# Designing a minibinder for a Parcubacteria endonuclease

The target is an endonuclease from the Parcubacteria group, or possibly one domain of it.

Target sequence: MAVIGGKATSPKAARGVSGIRKDIDDETCFYSRWEANIARVFNFERIAWVHQPQRFSLGSHTYTPDFFLPDRGVYVEVKNYWNAYSLERDTKFRALYPNIPLRVISKKEYMKLQSLYAKDIKNWEYINSDWPESV

Starting binder: MTKEEQIAVLEIKREALNAQIEEVVAEMRELLAKKAENPGDKEIQEELDRKQAILDKLNAELDMVIDETYALKYELQ

Computed backbone of the complex, before any changes:
């Protein structure tokens, strides 16, 4: 079993989520199970990736996307759900950096990726609102 | 109803919830565009807060539907 930590939606649950997953690489510390699983999809498909590649100024705030894919020239953000804060951040980013491609992997898209890859990726990590662990 | 039929109903509900969430998000994007042109407009912020409450409810319902769906699928394995 490769499950680490708890739910990302609770401070107590989030404490066990972050960490290095040696099956992915030796150095990257992921902040969520979803980020780790997306990196597993990249590795499975042999897509090069950089975790937390670039901090962008949004004026009084900064924003760091979860990944950059150097061979595809695109940043990737893994987003469990939208709220007013994250929507405003996304809107500001796109307005200030209109020529920088940013792909958002929403819950809907994440669930499609899980259905396509989870059974073929040995260390797939399920969370409370996803697939129950195998017995 | 069989577990397979229950799963099918839940998947239809999941798709409907996803569509409702997408609609609320689109409305919030429009409100954020208006906010950028009218900073400090209290009525725009109040409408954003109302949409946020709707979105929170929809996401909670979606999480429940997803959990129930996977619990049934797990029982069928």
């Amino acid at each position: 079993m490769a499950v680490i930590g708890g739910k990302a939606t609770s401070p107590k649950a989030a404490r066990g989520v972050s960490g290095i997953r040696k099956d992915i690489d030796d150095e990257t510390c992921f902040y969520s199970r979803w980020e780790a699983n997306i990196a597993r999809v990249f590795n499975f498909e042999r897509i090069a990736w950089v975790h937390q590649p670039q901090r962008f100024s949004l004026g009084s705030h900064t924003y760091t996307p979860d990944f950059f894919l150097p061979d595809r020239g695109v940043y990737v953000e893994v987003k469990n759900y939208w709220n007013a804060y994250s929507l405003e951040r996304d809107t500001k980013f796109r307005a200030l950096y209109p020529n920088i491609p940013l792909r958002v992997i929403s819950k809907k898209e994440y669930m499609k990726l899980q259905s396509l890859y989870a059974k073929d990726i040995k260390n797939w990590e399920y969370i409370n609102s996803d697939w129950p662990e195998s017995v | 109803m069989t577990k397979e039929e229950q799963i099918a109903v839940l998947e239809i509900k999941r798709e409907a919830l996803n569509a409702q969430i997408e609609e609320v998000v689109a409305e919030m994007r429009e409100l954020l565009a208006k906010k950028a042109e009218n900073p400090g407009d209290k009525e725009i912020q109040e409408e954003l807060d109302r949409k946020q409450a709707i979105l929170d409810k929809l996401n909670a319902e979606l999480d429940m539907v997803i959990d129930e769906t996977y619990a049934l699928k797990y029982e069928l394995q």

Every structure and binding outcome here comes from computation, not experiment.

## Contacts along both helices

Trial 1. The binder's D63 forms a salt bridge with the target's K107. Is D63E predicted to outperform the starting design?

Result: No, it does far worse, and no reliable binding pose emerges. The charge is unchanged, so glutamate's extra length is the likely problem.

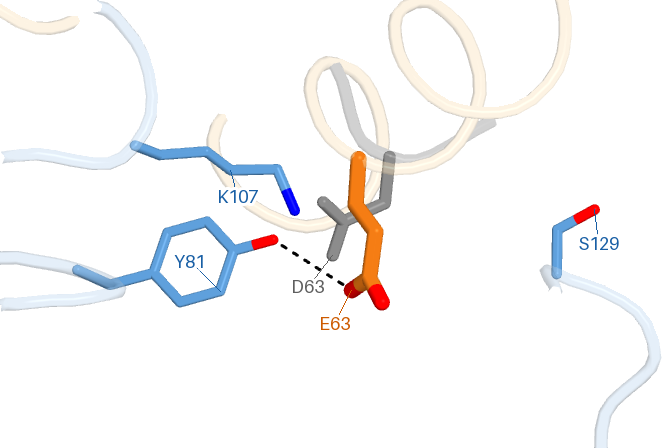
D63E near the target's Y81, K107 and S129, with the old side chain gray, the new one orange and target residues blue. The close-ups each come from a single predicted structure, whose polar contacts are dashed; a bond that most other predictions lack is treated as absent in the text.

Trial 2. The binder's L55 rests against the target's W82. With L55A, is the binder expected to hold on as well as before?

Result: Yes, about as well. Alanine makes no steady contact, and other contacts rearrange, suggesting that the leucine is dispensable. The starting design stays.

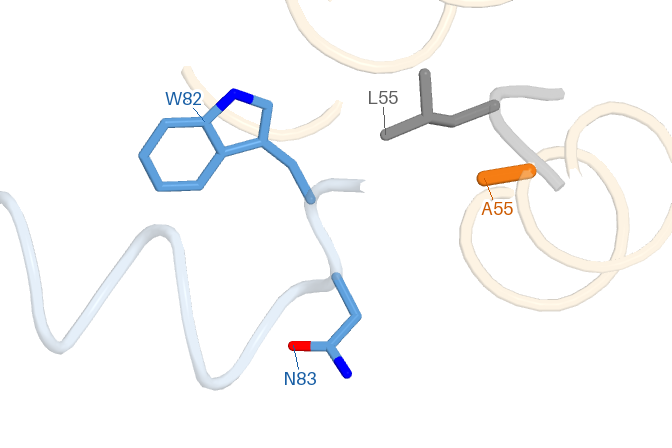
L55A beside the target's W82 and N83.

Trial 3. The binder's E22 and K35 form salt bridges with the target's K108 and E88, respectively. Would E22W with K35H strengthen the modelled grip?

Result: No, it weakens it greatly, leaving no dependable pose. Lost charge pairing or tryptophan's bulk could be responsible.

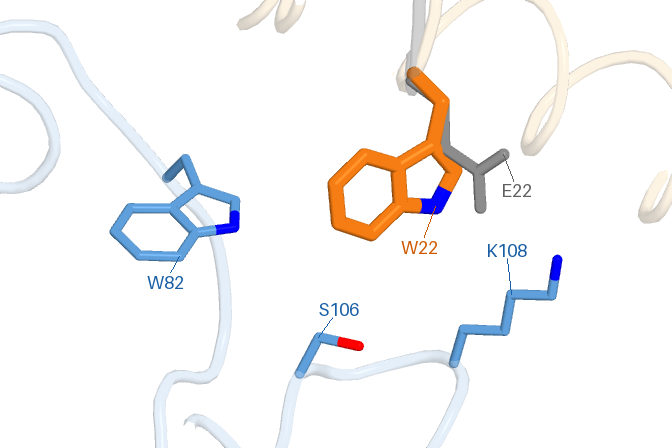
E22W overlaid on the earlier pose, near the target's W82, S106 and K108.

Trial 4. The binder's loop residue N38 has no steady target contact, while L55 lies against the target's W82. What do N38D and L55N do to the predicted interaction?

Result: They tighten it, and both are carried forward. The pose shifts, with N55 packing on the target's Y81 and hydrogen bonding to the backbone of W82. D38 has no steady contact, so N55 is the likelier contributor, though neither change is tested alone.

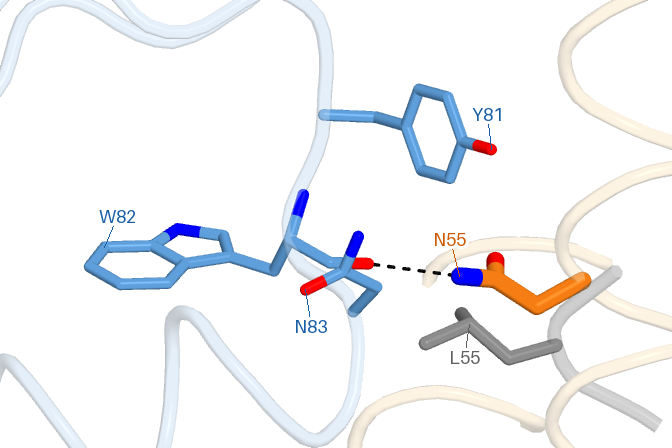
L55N among the target's Y81, W82 and N83.

Trial 5. The binder's D63 still pairs with the target's K107. How does D63K change computed binding?

Result: It erodes it severely compared with the best design so far, and no trustworthy pose is found. Lysine probably repels K107, and it is also much longer than aspartate.

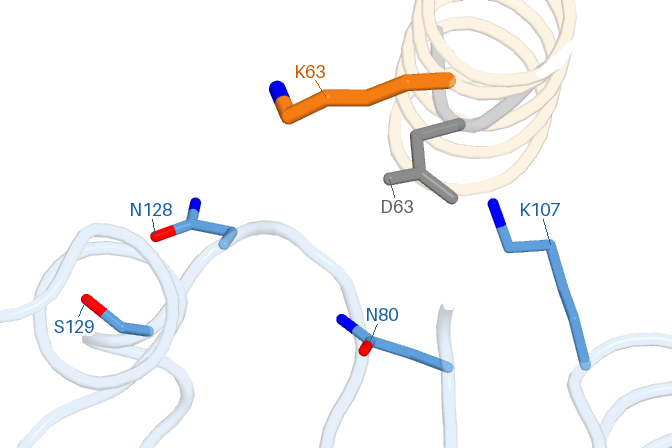
D63K near the target's N80, K107, N128 and S129.

Trial 6. The binder's E22 pairs with the target's K108, and K35 with the target's E88. If E22P and K35R go in, what happens to predicted binding?

Result: It stays about the same, and neither change is kept. R35 maintains the bridge to E88, while P22 has no steady contact. The E22 bridge looks expendable, although the two changes could offset each other.

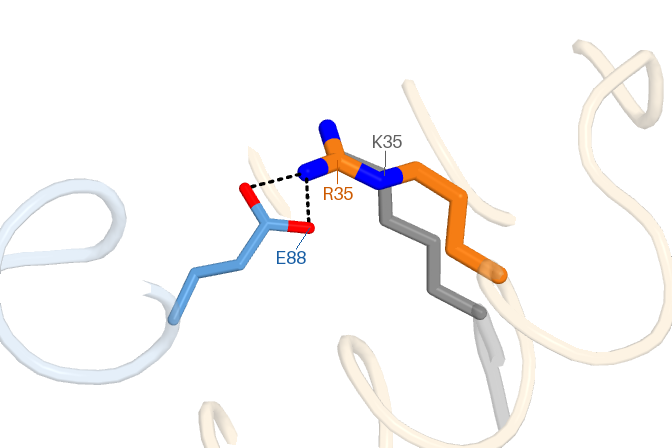
K35R with the target's E88.

## The first helix, from K108 to E88

Trial 7. The binder's N18 has had no steady target contact since trial 4. Is N18Y predicted to outperform the best design so far?

Result: Yes, it does better and is kept. Y18 packs against the target's K108, and its broad ring plausibly covers the hydrocarbon stretch of that lysine better than asparagine can.

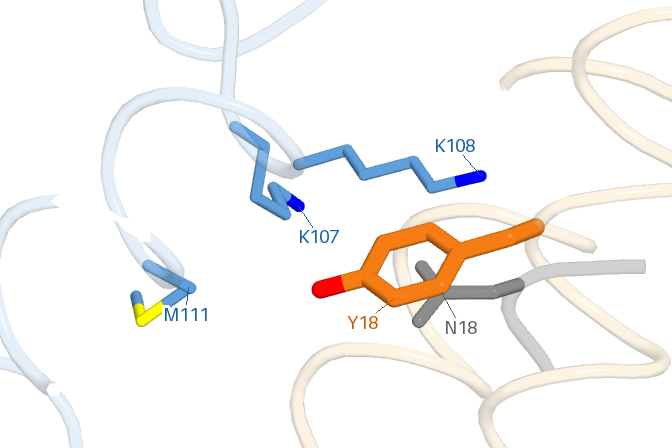
N18Y beside the target's K107, K108 and M111.

Trial 8. The binder's R29 lies against the target's L87, and K35 only grazes the target's E88. With R29N and K35Y, does the modelled hold remain as good?

Result: No, it is far poorer, and the pose becomes uncertain. Both changes remove positive charge near the target's acidic E88 and D90, which may explain the loss.

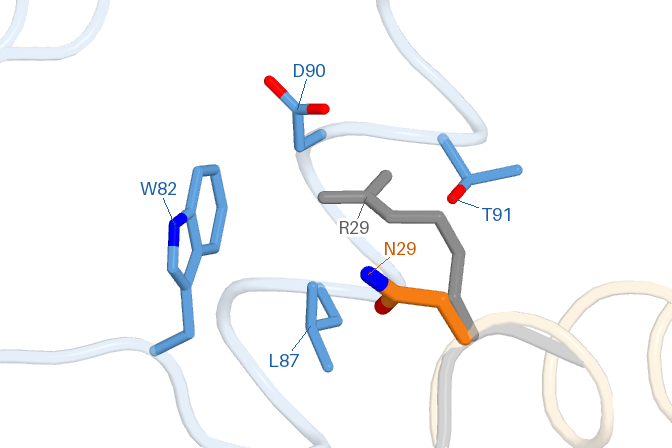
R29N overlaid on the earlier pose, near the target's W82, L87, D90 and T91.

Trial 9. The binder's V25 sits against the target's W82 and L87, while K35 makes only faint contact with the target's E88. Would V25H with K35R strengthen the predicted grip?

Result: Yes, and both changes join the best design so far. H25 keeps valine's partners, R35 forms a salt bridge with E88, and the binder's E22 loses its bridge to the target's K108. A ring against W82 and arginine's longer reach may both help, but their shares cannot be separated.

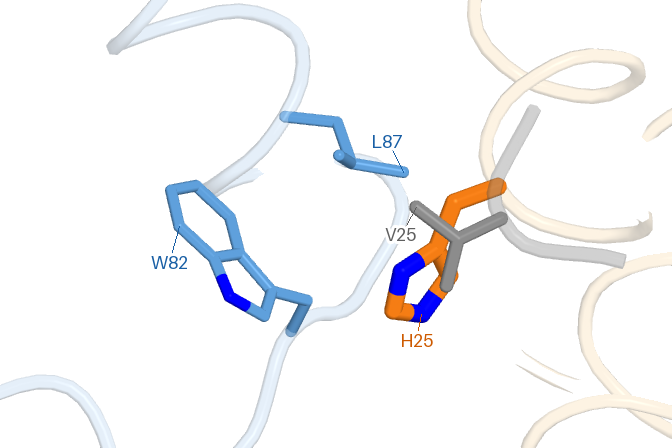
V25H against the target's W82 and L87.

Trial 10. The binder's Y18 packs on the target's K108, and H25 on the target's W82 and L87. What do Y18R and H25L do to the computed interaction?

Result: They loosen it. The pose shifts, R18 hardly reaches K108, and L25 keeps W82 but loses L87. Thinner packing or repulsion between R18 and K108 could be the cause.

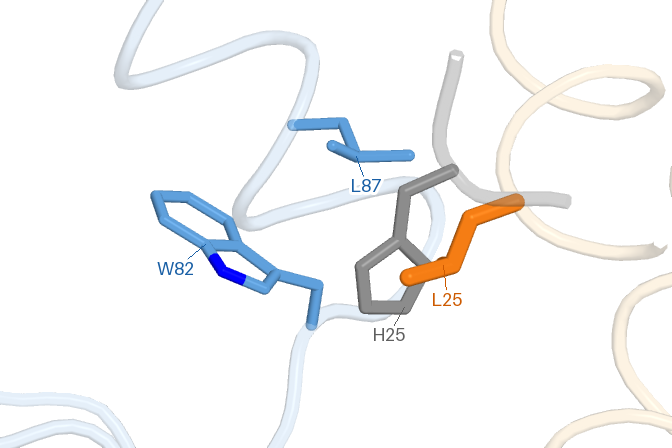
H25L with the target's W82 and L87.

Trial 11. The binder's E22 now just brushes the target's K108. Binder R29 packs on the target's L87, forms a salt bridge with D90 and hydrogen bonds to T91. How do E22L and R29V change predicted binding?

Result: They erode it sharply, with no convincing pose. R29V is the stronger suspect, since valine cannot make arginine's polar contacts and position 22 has already tolerated proline.

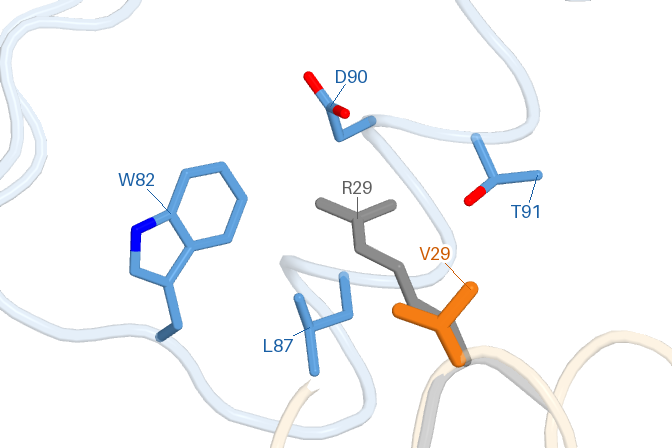
R29V overlaid on the earlier pose, near the target's W82, L87, D90 and T91.

## Around Y81, L87 and the target's lysines

Trial 12. The binder's A19 has no steady target contact, and N59 leans on the target's Y81. With A19D and N59S, what happens to expected binding?

Result: It stays put, and neither change is adopted. D19 also lacks a steady partner, and S59 still meets Y81, so a smaller side chain seems sufficient there.

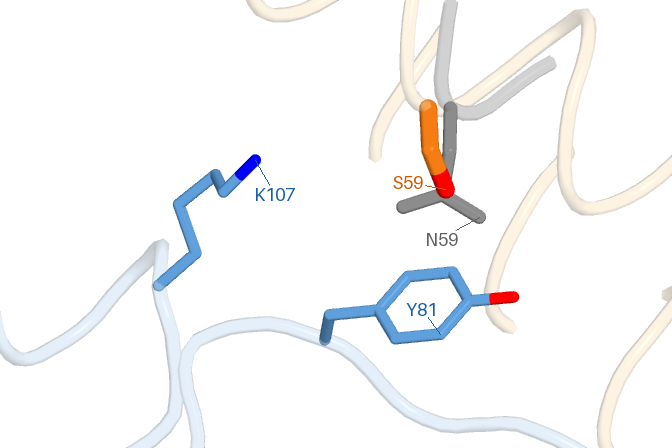
N59S near the target's Y81 and K107.

Trial 13. The binder's Y18 and D63 engage the target's K108 and K107, through packing and a salt bridge respectively. Is Y18V with D63Y predicted to outperform the best design so far?

Result: No, it falls far behind, without a credible pose. Losing either the ring at 18 or the short acid at 63 might be enough.

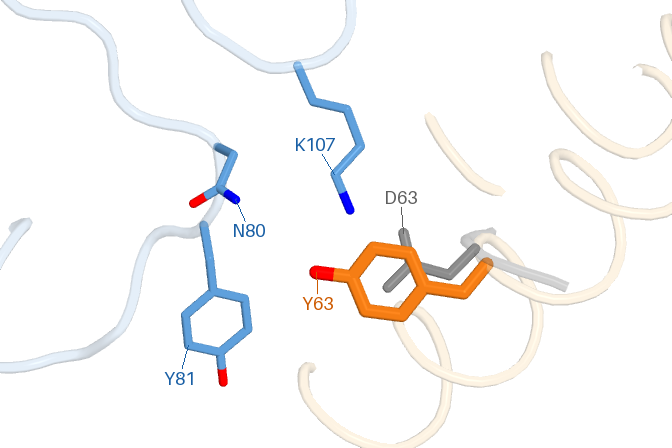
D63Y overlaid on the earlier pose, near the target's N80, Y81 and K107.

Trial 14. The binder's M28 nestles against the target's A84 and L87. Is the M28L variant expected to hold on as well?

Result: No, it holds less well. L28 keeps only L87, while the binder's L32 and L48 lose contact with the target's L87 and A84, respectively. Methionine's flexible, unbranched chain probably fits this cluster better.

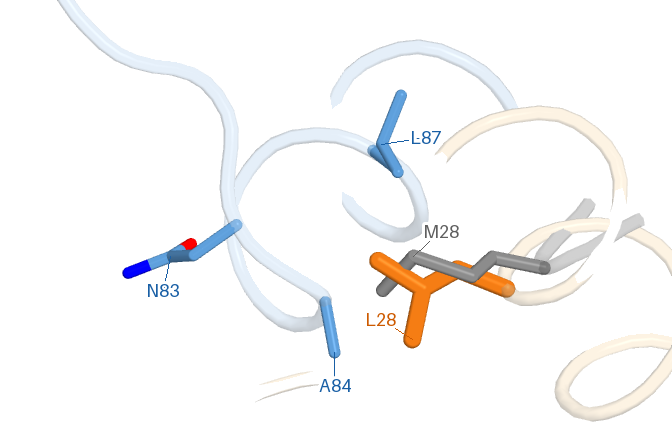
M28L beside the target's N83, A84 and L87.

Trial 15. The binder's Y18 lies along the target's K108, and D63 pairs with the target's K107. Would Y18L with D63E strengthen the modelled grip?

Result: No, it weakens it greatly. L18 packs on both lysines and E63 keeps the salt bridge, so the contacts do not explain the drop. D63E alone was also very costly in trial 1.

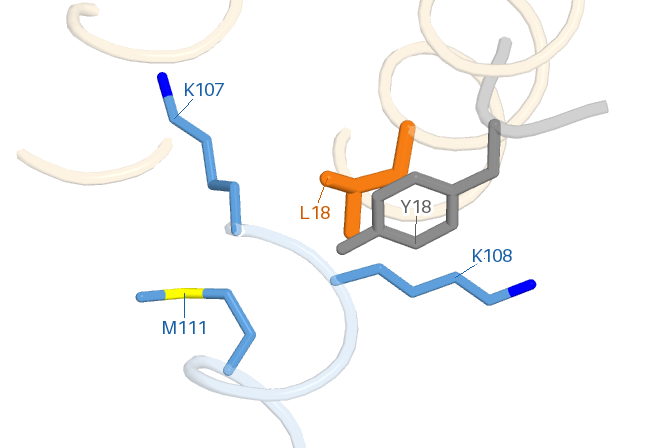
Y18L near the target's K107, K108 and M111.

Trial 16. The binder's R29 contacts the target's L87, D90 and T91, while L32 packs on the target's A84, L87 and E88. What do R29E and L32D do to the predicted interaction?

Result: They loosen it drastically, and no pose can be trusted. The new acids would likely repel D90 and E88, and aspartate is a poor substitute in a hydrophobic contact.

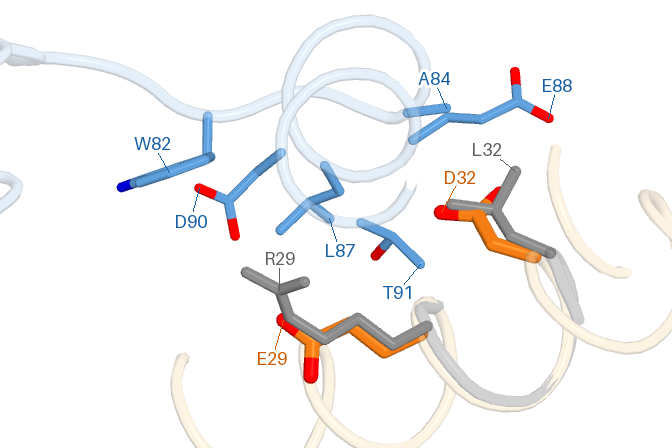
R29E and L32D overlaid on the earlier pose, near the target's W82, A84, L87, E88, D90 and T91.

Trial 17. The binder's Y18 rests on the target's K108. How does Y18D alone change computed binding?

Result: It erodes it severely. Despite its opposite charge, D18 scarcely contacts K108, suggesting that reach and packing surface matter more here than charge.

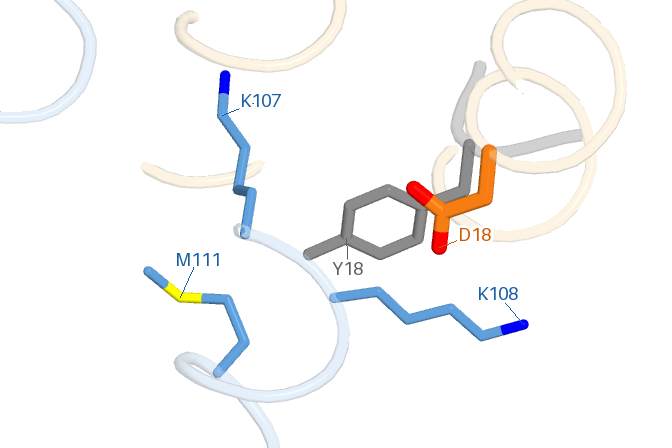
Y18D beside the target's K107, K108 and M111.

## The whole interface

The best design overall comes from trial 9 and carries N18Y, V25H, K35R, N38D and L55N. It is predicted to bind far better than the starting design, with a confidently modelled interface.

Final binder: MTKEEQIAVLEIKREALYAQIEEVHAEMRELLAKRAEDPGDKEIQEELDRKQAINDKLNAELDMVIDETYALKYELQ

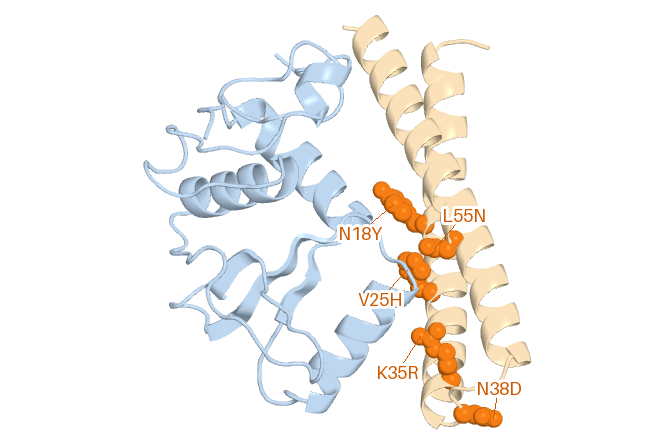
The final complex, with the target pale blue, the binder pale orange and side chains that differ from the start as orange spheres.

On the binder's first helix, the predictions favor tyrosine at 18 against the target's K108, and H25, M28 and L32 over the patch formed by the target's W82, A84 and L87. Arginines at 29 and 35 meet the target's acidic D90 and E88. Support is most direct for Y18 and M28, since the others were only changed in pairs.

On the second helix, they favor aspartate at 63, where even glutamate is a poor partner for the target's K107. Asparagine at 55 offers a hydrogen bond to the target's W82 backbone. The binder's untested L62, I66 and Y70 supply packing across the target's K107, M111 and W131.

Binder positions 19, 22 and 59 appear more forgiving. The predictions argue against replacing D63, putting a short acid at 18, branching the side chain at 28, or stripping away the positive charges that face the target's E88 and D90.